Engineer: A helix in our target carries a glutamate that the starting nanobody reaches with all three of its binding loops. The target is a DUF4168 domain-containing protein from Flavobacteriales.

Target sequence: MKKLFLTLTLALASTALFAQIPSMNSMGIDPGKQTDMLMEQLASKIDMSDEQVAKMTDIHNEFFKAADKIVESGTMEQMNKLMGEKDSKVQSLLSKEDFIKYKEVTKQSTGALLDKMRKKSKE

Starting nanobody: DVQLVESGGGVVQPGGSLRLSCVASGYTGSRLMMGWYRQAPGKEREKVAHIYSGGNTKYADSAKGRFTISRDESKNTVYLQMNSLRPEDTAAYYCRAWRFSKQESYWGQGTLVTVSS

Predicted complex (target, then binder):
Amino acid sequence: MKKLFLTLTLALASTALFAQIPSMNSMGIDPGKQTDMLMEQLASKIDMSDEQVAKMTDIHNEFFKAADKIVESGTMEQMNKLMGEKDSKVQSLLSKEDFIKYKEVTKQSTGALLDKMRKKSKE
Amino acid sequence: DVQLVESGGGVVQPGGSLRLSCVASGYTGSRLMMGWYRQAPGKEREKVAHIYSGGNTKYADSAKGRFTISRDESKNTVYLQMNSLRPEDTAAYYCRAWRFSKQESYWGQGTLVTVSS
């Protein structure tokens, strides 16, 4: 009984190795770990298909990578746009009930990013 | 080259207990999430239990209250304690390890559990 359950391996080897240090320090965690923490919280509350998990993971890998750059050298307007684009993508993947849970789970991390943007603008 | 090796399967009477083990090796970096899946003859593979990197667990309805997933960090091993076994628990049991951010997923070769009626 061998080879019947070979893993489906997607060779998405690109990682956020160049994540901006200030954004990582603001959360103390690199973008890939931020995605893992969020996805674990979501998986404990929402039943997602394998396809939903893969797409949600991609969305958040890109989101945390971009958010790090915007905290380092961007504007509040850019951050708000990034958050809105992320929410639109997630909303298209989840049911209405699950999207409500998603927004509750992400509320605190969203607030932390906005607070970091405010602190940077005063420096 | 992540490898998962399951053990602890066997033949047991209804109402009996088994403990499955899955030893993980060959990976680096942060802790993988781990889980148990099973496939009975002629059926689709199904989730049994997950343990996340922070220690939270989630169970399929069929396992809830009878099965317990746990992890020994010092041995890189995840366990599935199966109590009150029933004939419908007869299946090949597979260990899975994964990480969301890199979309890595690894499977063991399986261990057979037979619950004779």

What holds them together?

Analyst: Every structure and binding effect here is computed, and none is measured. Numbering runs sequentially along each chain, without an antibody scheme. That glutamate is the target's Glu40, contacted by the binder's Met33 in CDR1, Tyr52 and Ser53 in CDR2, and Phe100 in CDR3. The binder's Ser101 and Gln103 hydrogen-bond to the target's Asp36 and Asp58 respectively, and its Lys58 pairs with the target's Asp47.

Engineer: What happens to affinity when R31M/S53T goes into the binder?

Analyst: Predicted affinity rises, making this the running best. Thr53 keeps serine's backbone and side-chain hydrogen bonds to the target's Glu40 and now also rests against it, plausibly through the added methyl. Position 31 in CDR1 has no stable contact either way. The pose moves, and neither mutation can take sole credit.

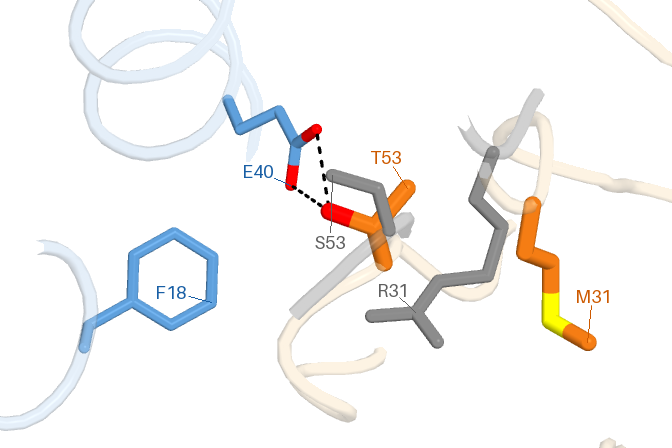
S53T and R31M near the target's Phe18 and Glu40, with old side chains gray, new ones orange and target residues blue. In every panel, a dashed line is a polar contact in that particular model; the text follows the consensus of the predictions, so the two can differ.

Engineer: Gain, loss or no change from T53K/K58I/R99I/F100I?

Analyst: A large predicted loss, with no reliable pose. The mutations remove Thr53's hydroxyl at Glu40, Lys58's salt bridge to the target's Asp47, and Phe100's ring against the target's Met39, Glu40 and Val53. Arg99 only grazed Asp36. The damage can't be apportioned.

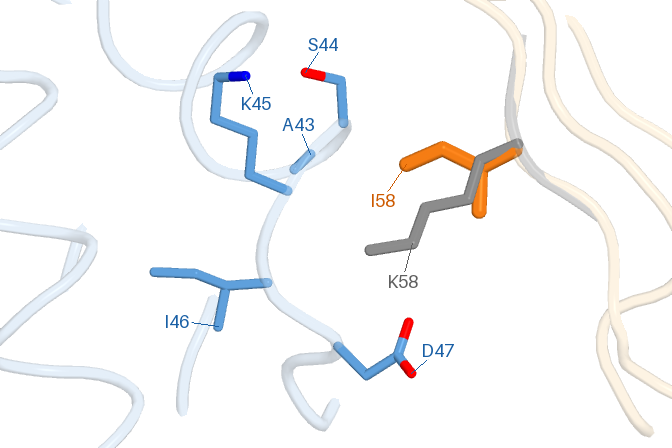
K58I laid onto the earlier pose, beside target residues Ala43 to Asp47.

Engineer: Does Y52R/T53D raise, lower or preserve binding?

Analyst: It lowers predicted binding sharply, and no convincing complex emerges. Tyr52 lay across the target's Glu40, Ala43 and Ser44, a surface that flexible arginine may cover poorly. Aspartate at 53 would put a negative charge where threonine donated a hydrogen bond to Glu40.

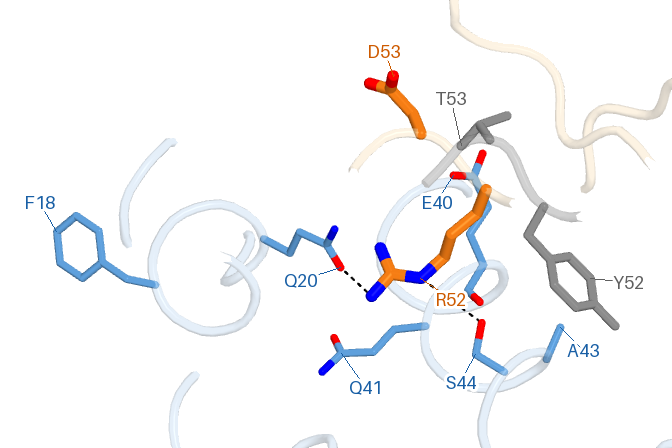
Y52R and T53D with target residues including Glu40, Ala43 and Ser44.

Engineer: I need a binder at least as good as the running best. Does M33V/K102R clear that bar?

Analyst: Yes, it is predicted to surpass it, so both mutations carry forward. The shorter Val33 still leans on Glu40, and position 102 in CDR3 has no lasting contact before or after. The pose adjusts, letting the binder's Gln103 touch the target's Ala54 and hydrogen-bond to its backbone, which may explain the gain.

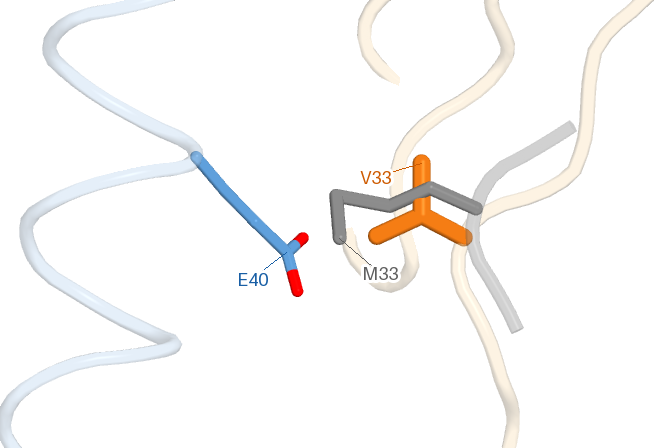
M33V beside the target's Glu40.

Engineer: What happens to affinity with Y52F/E104L?

Analyst: Predicted affinity falls. Phe52 covers the same Glu40, Ala43 and Ser44 as tyrosine, and neither residue at 104 holds onto the target. However, the binder shifts and its Gln103 loses the hydrogen bond to Ala54. Either mutation could be responsible.

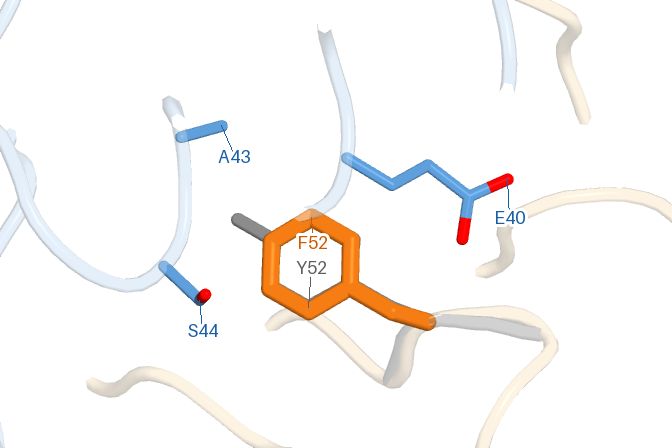
Y52F by the target's Glu40, Ala43 and Ser44, with the old binder laid onto the new pose.

Engineer: Gain, loss or no change from R99I alone?

Analyst: Essentially no predicted change, and the running best stays. Both side chains merely brush the target's Asp36, so arginine's charge seems to contribute little in this design.

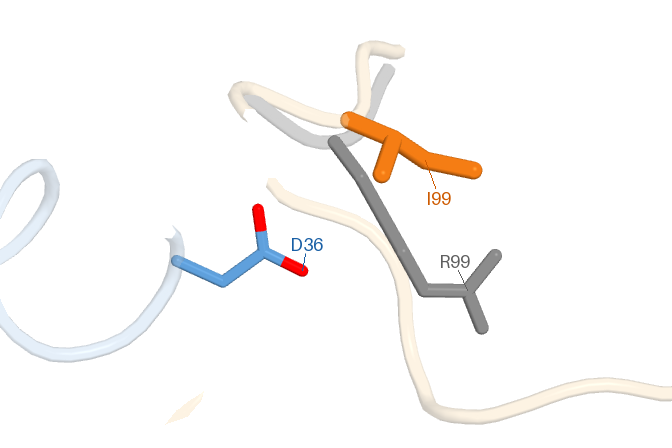
R99I near the target's Asp36.

Engineer: Does R99G raise, lower or preserve binding?

Analyst: It lowers modelled binding greatly, leaving no dependable pose. Losing so faint a contact with Asp36 hardly explains that. Glycine may instead loosen the CDR3 backbone that positions Phe100 and Ser101.

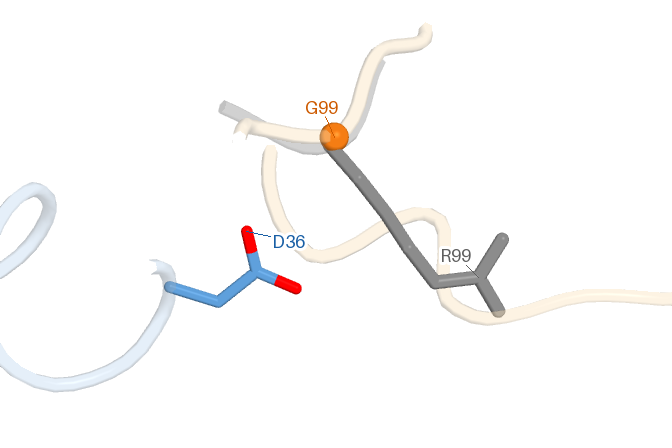
R99G laid onto the earlier pose, near the target's Asp36.

Engineer: Does K58A/F100L/S101T/Q103I at least match the running best?

Analyst: No, the prediction falls far short. Ala58 gives up the salt bridge to the target's Asp47. Leu100 keeps the packing partners but loses its backbone bond to Asp36. Thr101 retains a hydrogen bond to Asp36 and meets Met39 and Thr57, but loses serine's bonds to Gly32 and Asn61. Ile103 lets go of the target's Ala54, Thr57 and Asp58.

In the altered pose, the binder's Asn56 touches Ser44 and its Arg102 pairs with Asp36, which apparently cannot replace the lost polar network.

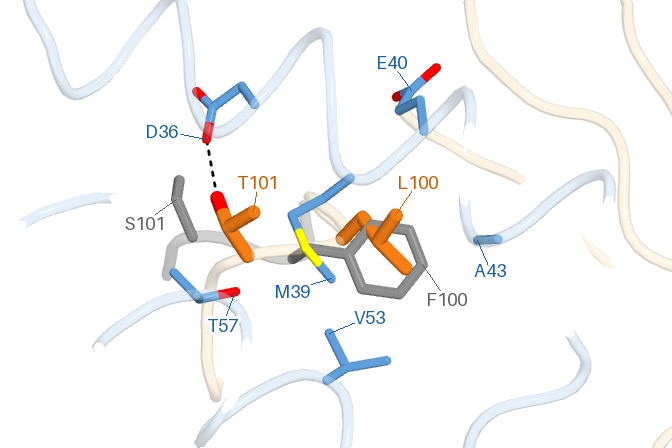
S101T and F100L among target residues including Asp36, Met39 and Val53, with the old binder laid onto the new pose.

Engineer: What does L32F/Y52F do to affinity?

Analyst: Computed affinity falls. Position 32 stays clear of steady contact, and Phe52 keeps tyrosine's partners. The binder's framework Lys47 even gains a hydrogen bond to the backbone of the target's Met48, so the contacts don't explain the drop. Y52F has now featured in two losses, though never alone.

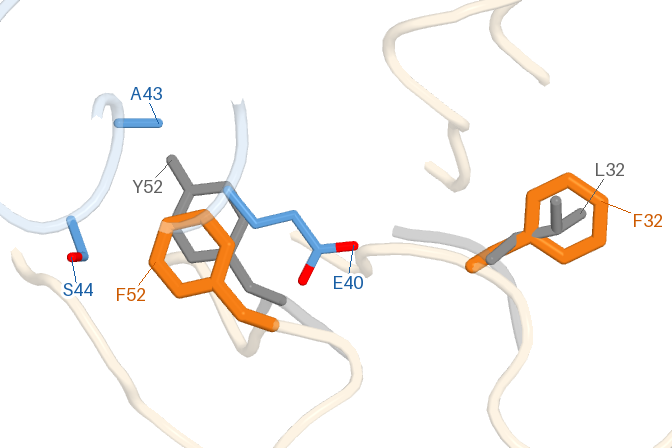
Y52F and L32F with the target's Glu40, Ala43 and Ser44.

Engineer: Gain, loss or no change from Y52K/T53R/F100Q/S101H?

Analyst: A heavy predicted loss, without a credible pose. Both rings flanking Glu40 disappear, and bulkier residues replace the small hydroxyl side chains that bonded to Glu40 and Asp36. Positive charge might seem suited to this acidic helix, but here it probably can't make up for lost shape.

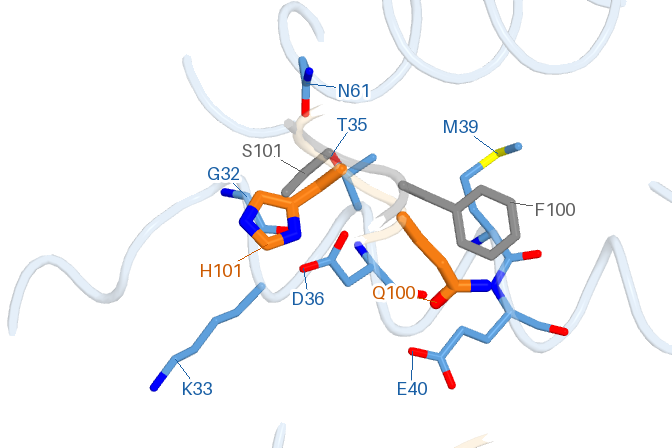
S101H and F100Q laid onto the earlier pose, near target residues including Asp36, Met39 and Asn61.

Engineer: Does W98Q raise, lower or preserve binding?

Analyst: It raises predicted binding and becomes the running best. Neither tryptophan nor glutamine at this CDR3 position has a persistent target contact. Elsewhere, the binder's Arg96 gains a salt bridge to the target's Asp50, and its Lys47 bonds to the Met48 backbone. Removing the bulky ring may let the binder settle closer there.

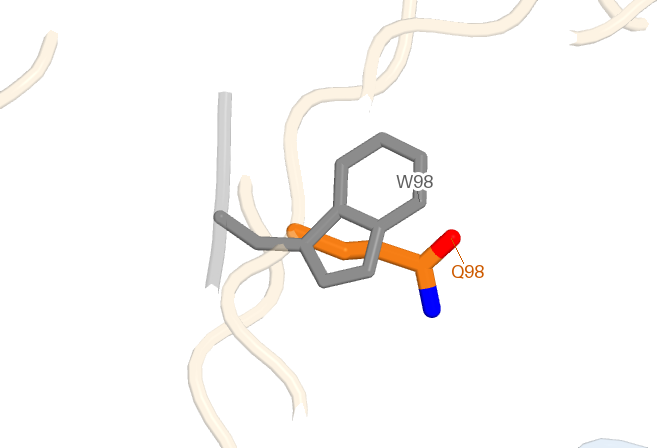
W98Q, with no target residue close enough to be drawn.

Engineer: Does R99I, on this background, clear the bar set by the running best?

Analyst: No, it is predicted to fall far below. Position 99 still only skims Asp36, and the binder's Lys58 adds a hydrogen bond to the target's Ile46 backbone, so contacts offer no explanation. The same mutation was neutral beside Trp98, suggesting that these neighbors jointly shape the loop.

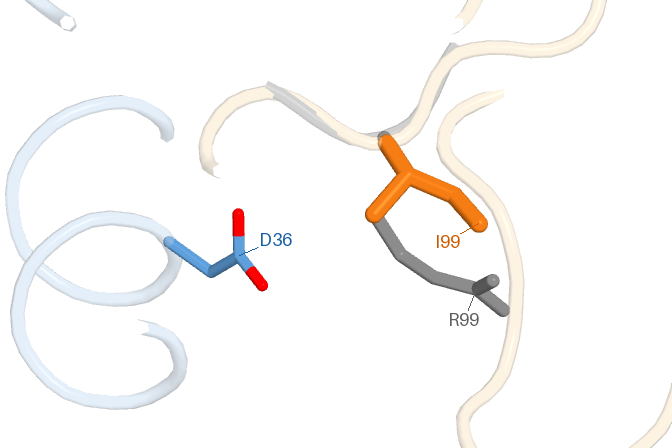
R99I beside the target's Asp36.

Engineer: What happens to affinity with K58Y/Q103R?

Analyst: Predicted affinity falls steeply, and the pose becomes uncertain. By now the binder's Lys58 only rests on Ser44, whereas Gln103 bonds to the target's Ala54 and Asp58 and lies against Thr57. Arginine may be too long for that arrangement, though the tyrosine could also contribute.

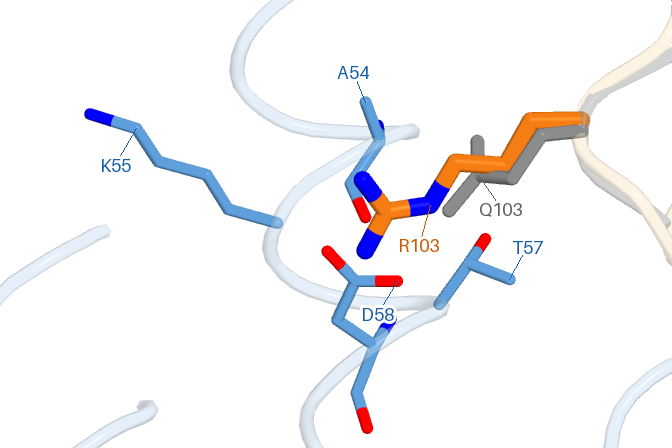
Q103R laid onto the earlier pose, by the target's Ala54, Thr57 and Asp58.

Engineer: Gain, loss or no change from R99N/Q103I?

Analyst: A large computed loss, with no trustworthy pose. Arg99 had only its light touch on Asp36, while isoleucine cannot reproduce Gln103's side-chain hydrogen bonding. That points toward position 103, although 99 has proved sensitive too.

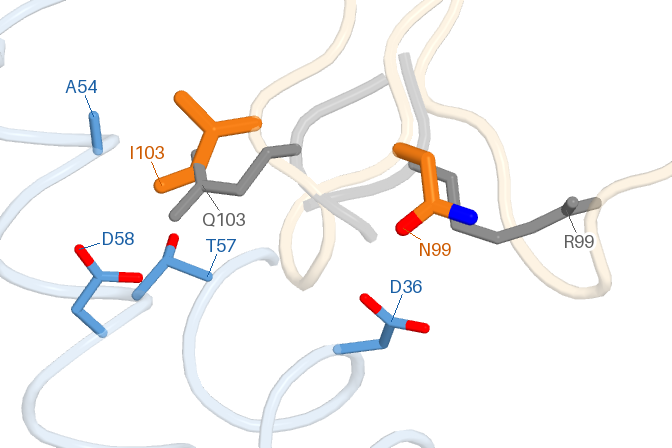
Q103I and R99N laid onto the earlier pose, near the target's Asp36, Ala54, Thr57 and Asp58.

Engineer: Does S30N/K58P/F100M/S101A raise, lower or preserve binding?

Analyst: It lowers predicted binding drastically, with no settled complex. Ser30 had no regular contact. But alanine removes Ser101's hydroxyl beside Gly32 and Asp36, methionine replaces the ring on Met39 and Val53, and proline may distort the backbone facing Ser44.

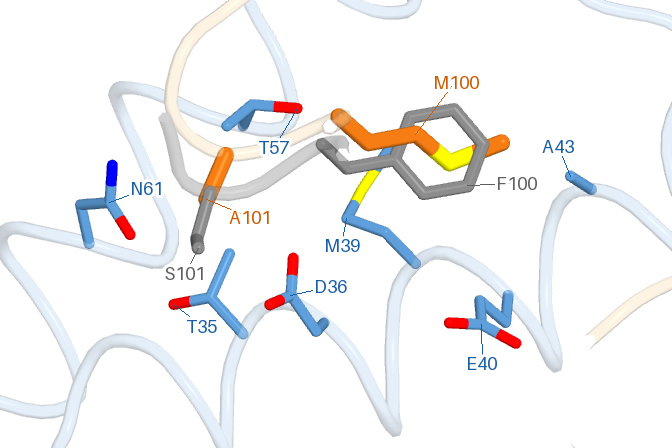
S101A and F100M laid onto the earlier pose, by target residues including Asp36, Met39 and Asn61.

Engineer: Is S30R/V33L/N56H/S101T at least as good as the running best?

Analyst: No, it falls well short in the prediction and finds no reliable pose. The binder's Ser30 and Asn56 weren't engaging the target. Leucine reshapes the contact with Glu40, and threonine adds a methyl where Ser101 nestles against Gly32 and Thr35. Crowding there is plausible but unproven.

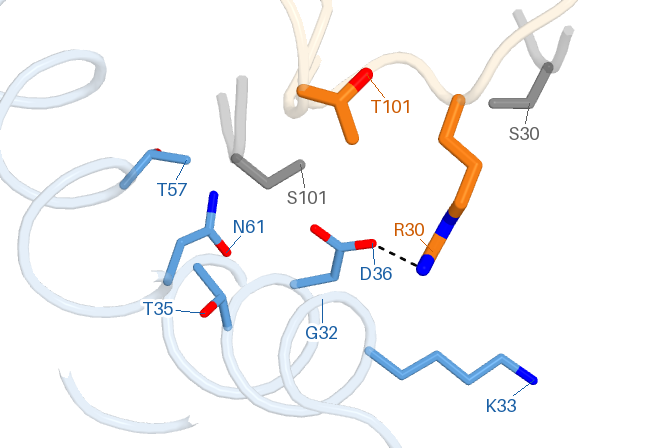
S101T and S30R with target residues including Gly32, Thr35 and Asp36.

Engineer: What happens to affinity with Y52F/G54Q/R99N/F100Y?

Analyst: Predicted affinity rises, and this becomes the running best. Asn99 forms a hydrogen bond to Asp36, which arginine only brushed. Tyr100 keeps a ring on Met39, Glu40 and Val53, though its backbone bond to Asp36 and its Ala43 contact go. Phe52 keeps its packing but drops a hydrogen bond that tyrosine had come to make to the Ala43 backbone. Gln54, like glycine, scarcely reaches Glu40.

Asn99's bond is a plausible source of the gain, but no variant isolates it. Y52F and R99N both appeared in earlier losses, so a losing combination needn't condemn each member.

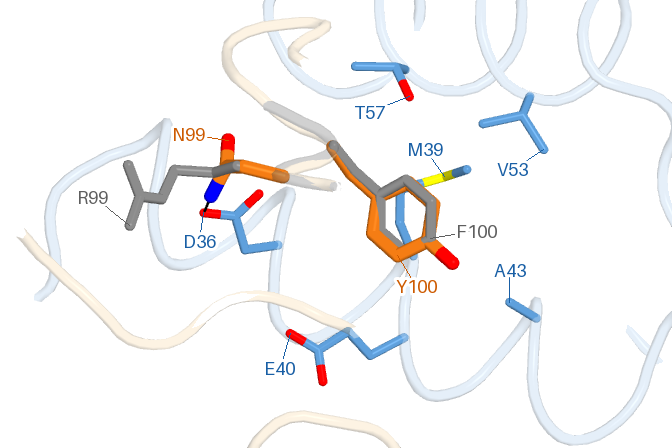
F100Y and R99N with target residues including Asp36, Met39, Glu40 and Val53.

Engineer: Gain, loss or no change from F52Y/S101K?

Analyst: A severe predicted loss, with no well-defined pose. Tyrosine fitted at 52 in earlier designs, so suspicion falls on Lys101. Despite the negative Asp36 nearby, lysine is probably too long for serine's place among Gly32, Thr35 and Asn61.

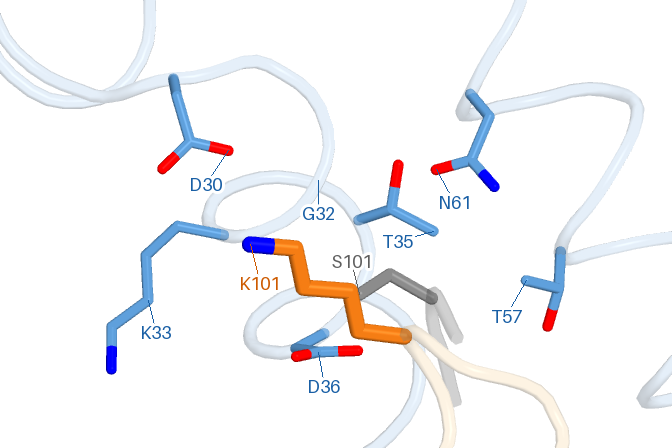
S101K among target residues including Gly32, Thr35, Asp36 and Asn61.

Engineer: Does K58W raise, lower or preserve binding?

Analyst: It roughly preserves predicted binding, and the running best keeps lysine. Tryptophan maintains the Ser44 contact and also reaches the target's Asp47, without evident benefit. This position seems to have room for bulk.

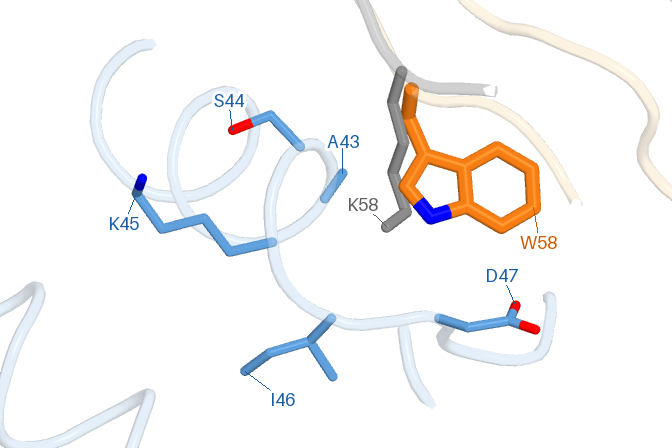
K58W beside target residues Ala43 to Asp47.

Engineer: Which design comes out best overall?

Analyst: The one carrying R31M/M33V/Y52F/S53T/G54Q/W98Q/R99N/F100Y/K102R. It is predicted to bind far better than the start, with a confidently modelled interface.

Final sequence: DVQLVESGGGVVQPGGSLRLSCVASGYTGSMLVMGWYRQAPGKEREKVAHIFTQGNTKYADSAKGRFTISRDESKNTVYLQMNSLRPEDTAAYYCRAQNYSRQESYWGQGTLVTVSS

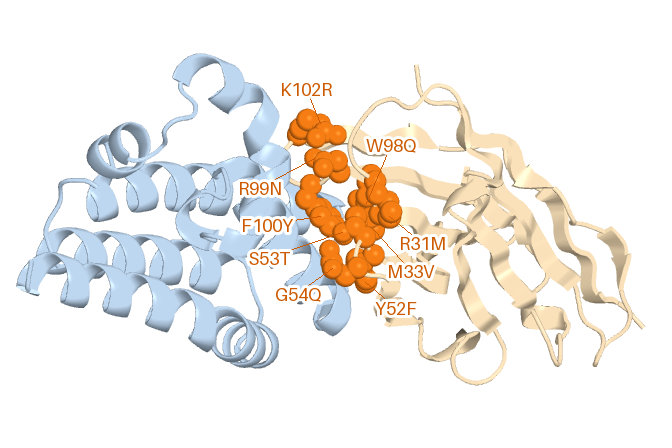
The whole final complex, with the target pale blue, the binder pale orange and side chains that differ from the start as orange spheres.

Engineer: So what does this target want from a binder?

Analyst: The predictions favor rings and short polar side chains along its acidic helix. Around the target's Glu40, that means aromatics at binder positions 52 and 100, threonine donating hydrogen bonds at 53, and a compact valine at 33. At Asp36, they favor asparagine at 99 and a small serine at 101, while glutamine at 103 spans the target's Ala54, Thr57 and Asp58.

Positive charge fits where the binder's Lys47 pairs with the target's Asp47 and its Arg96 with Asp50. Glutamine is preferred to tryptophan at 98, and binder position 58 accepts lysine or tryptophan.

The predictions argue against glycine at 99, and against isoleucine there beside Gln98. Every variant that put a charge at 53, removed the ring at 52 or 100, or replaced Ser101 or Gln103 also fared far worse. Those mutations always came in combinations, so their individual costs remain uncertain.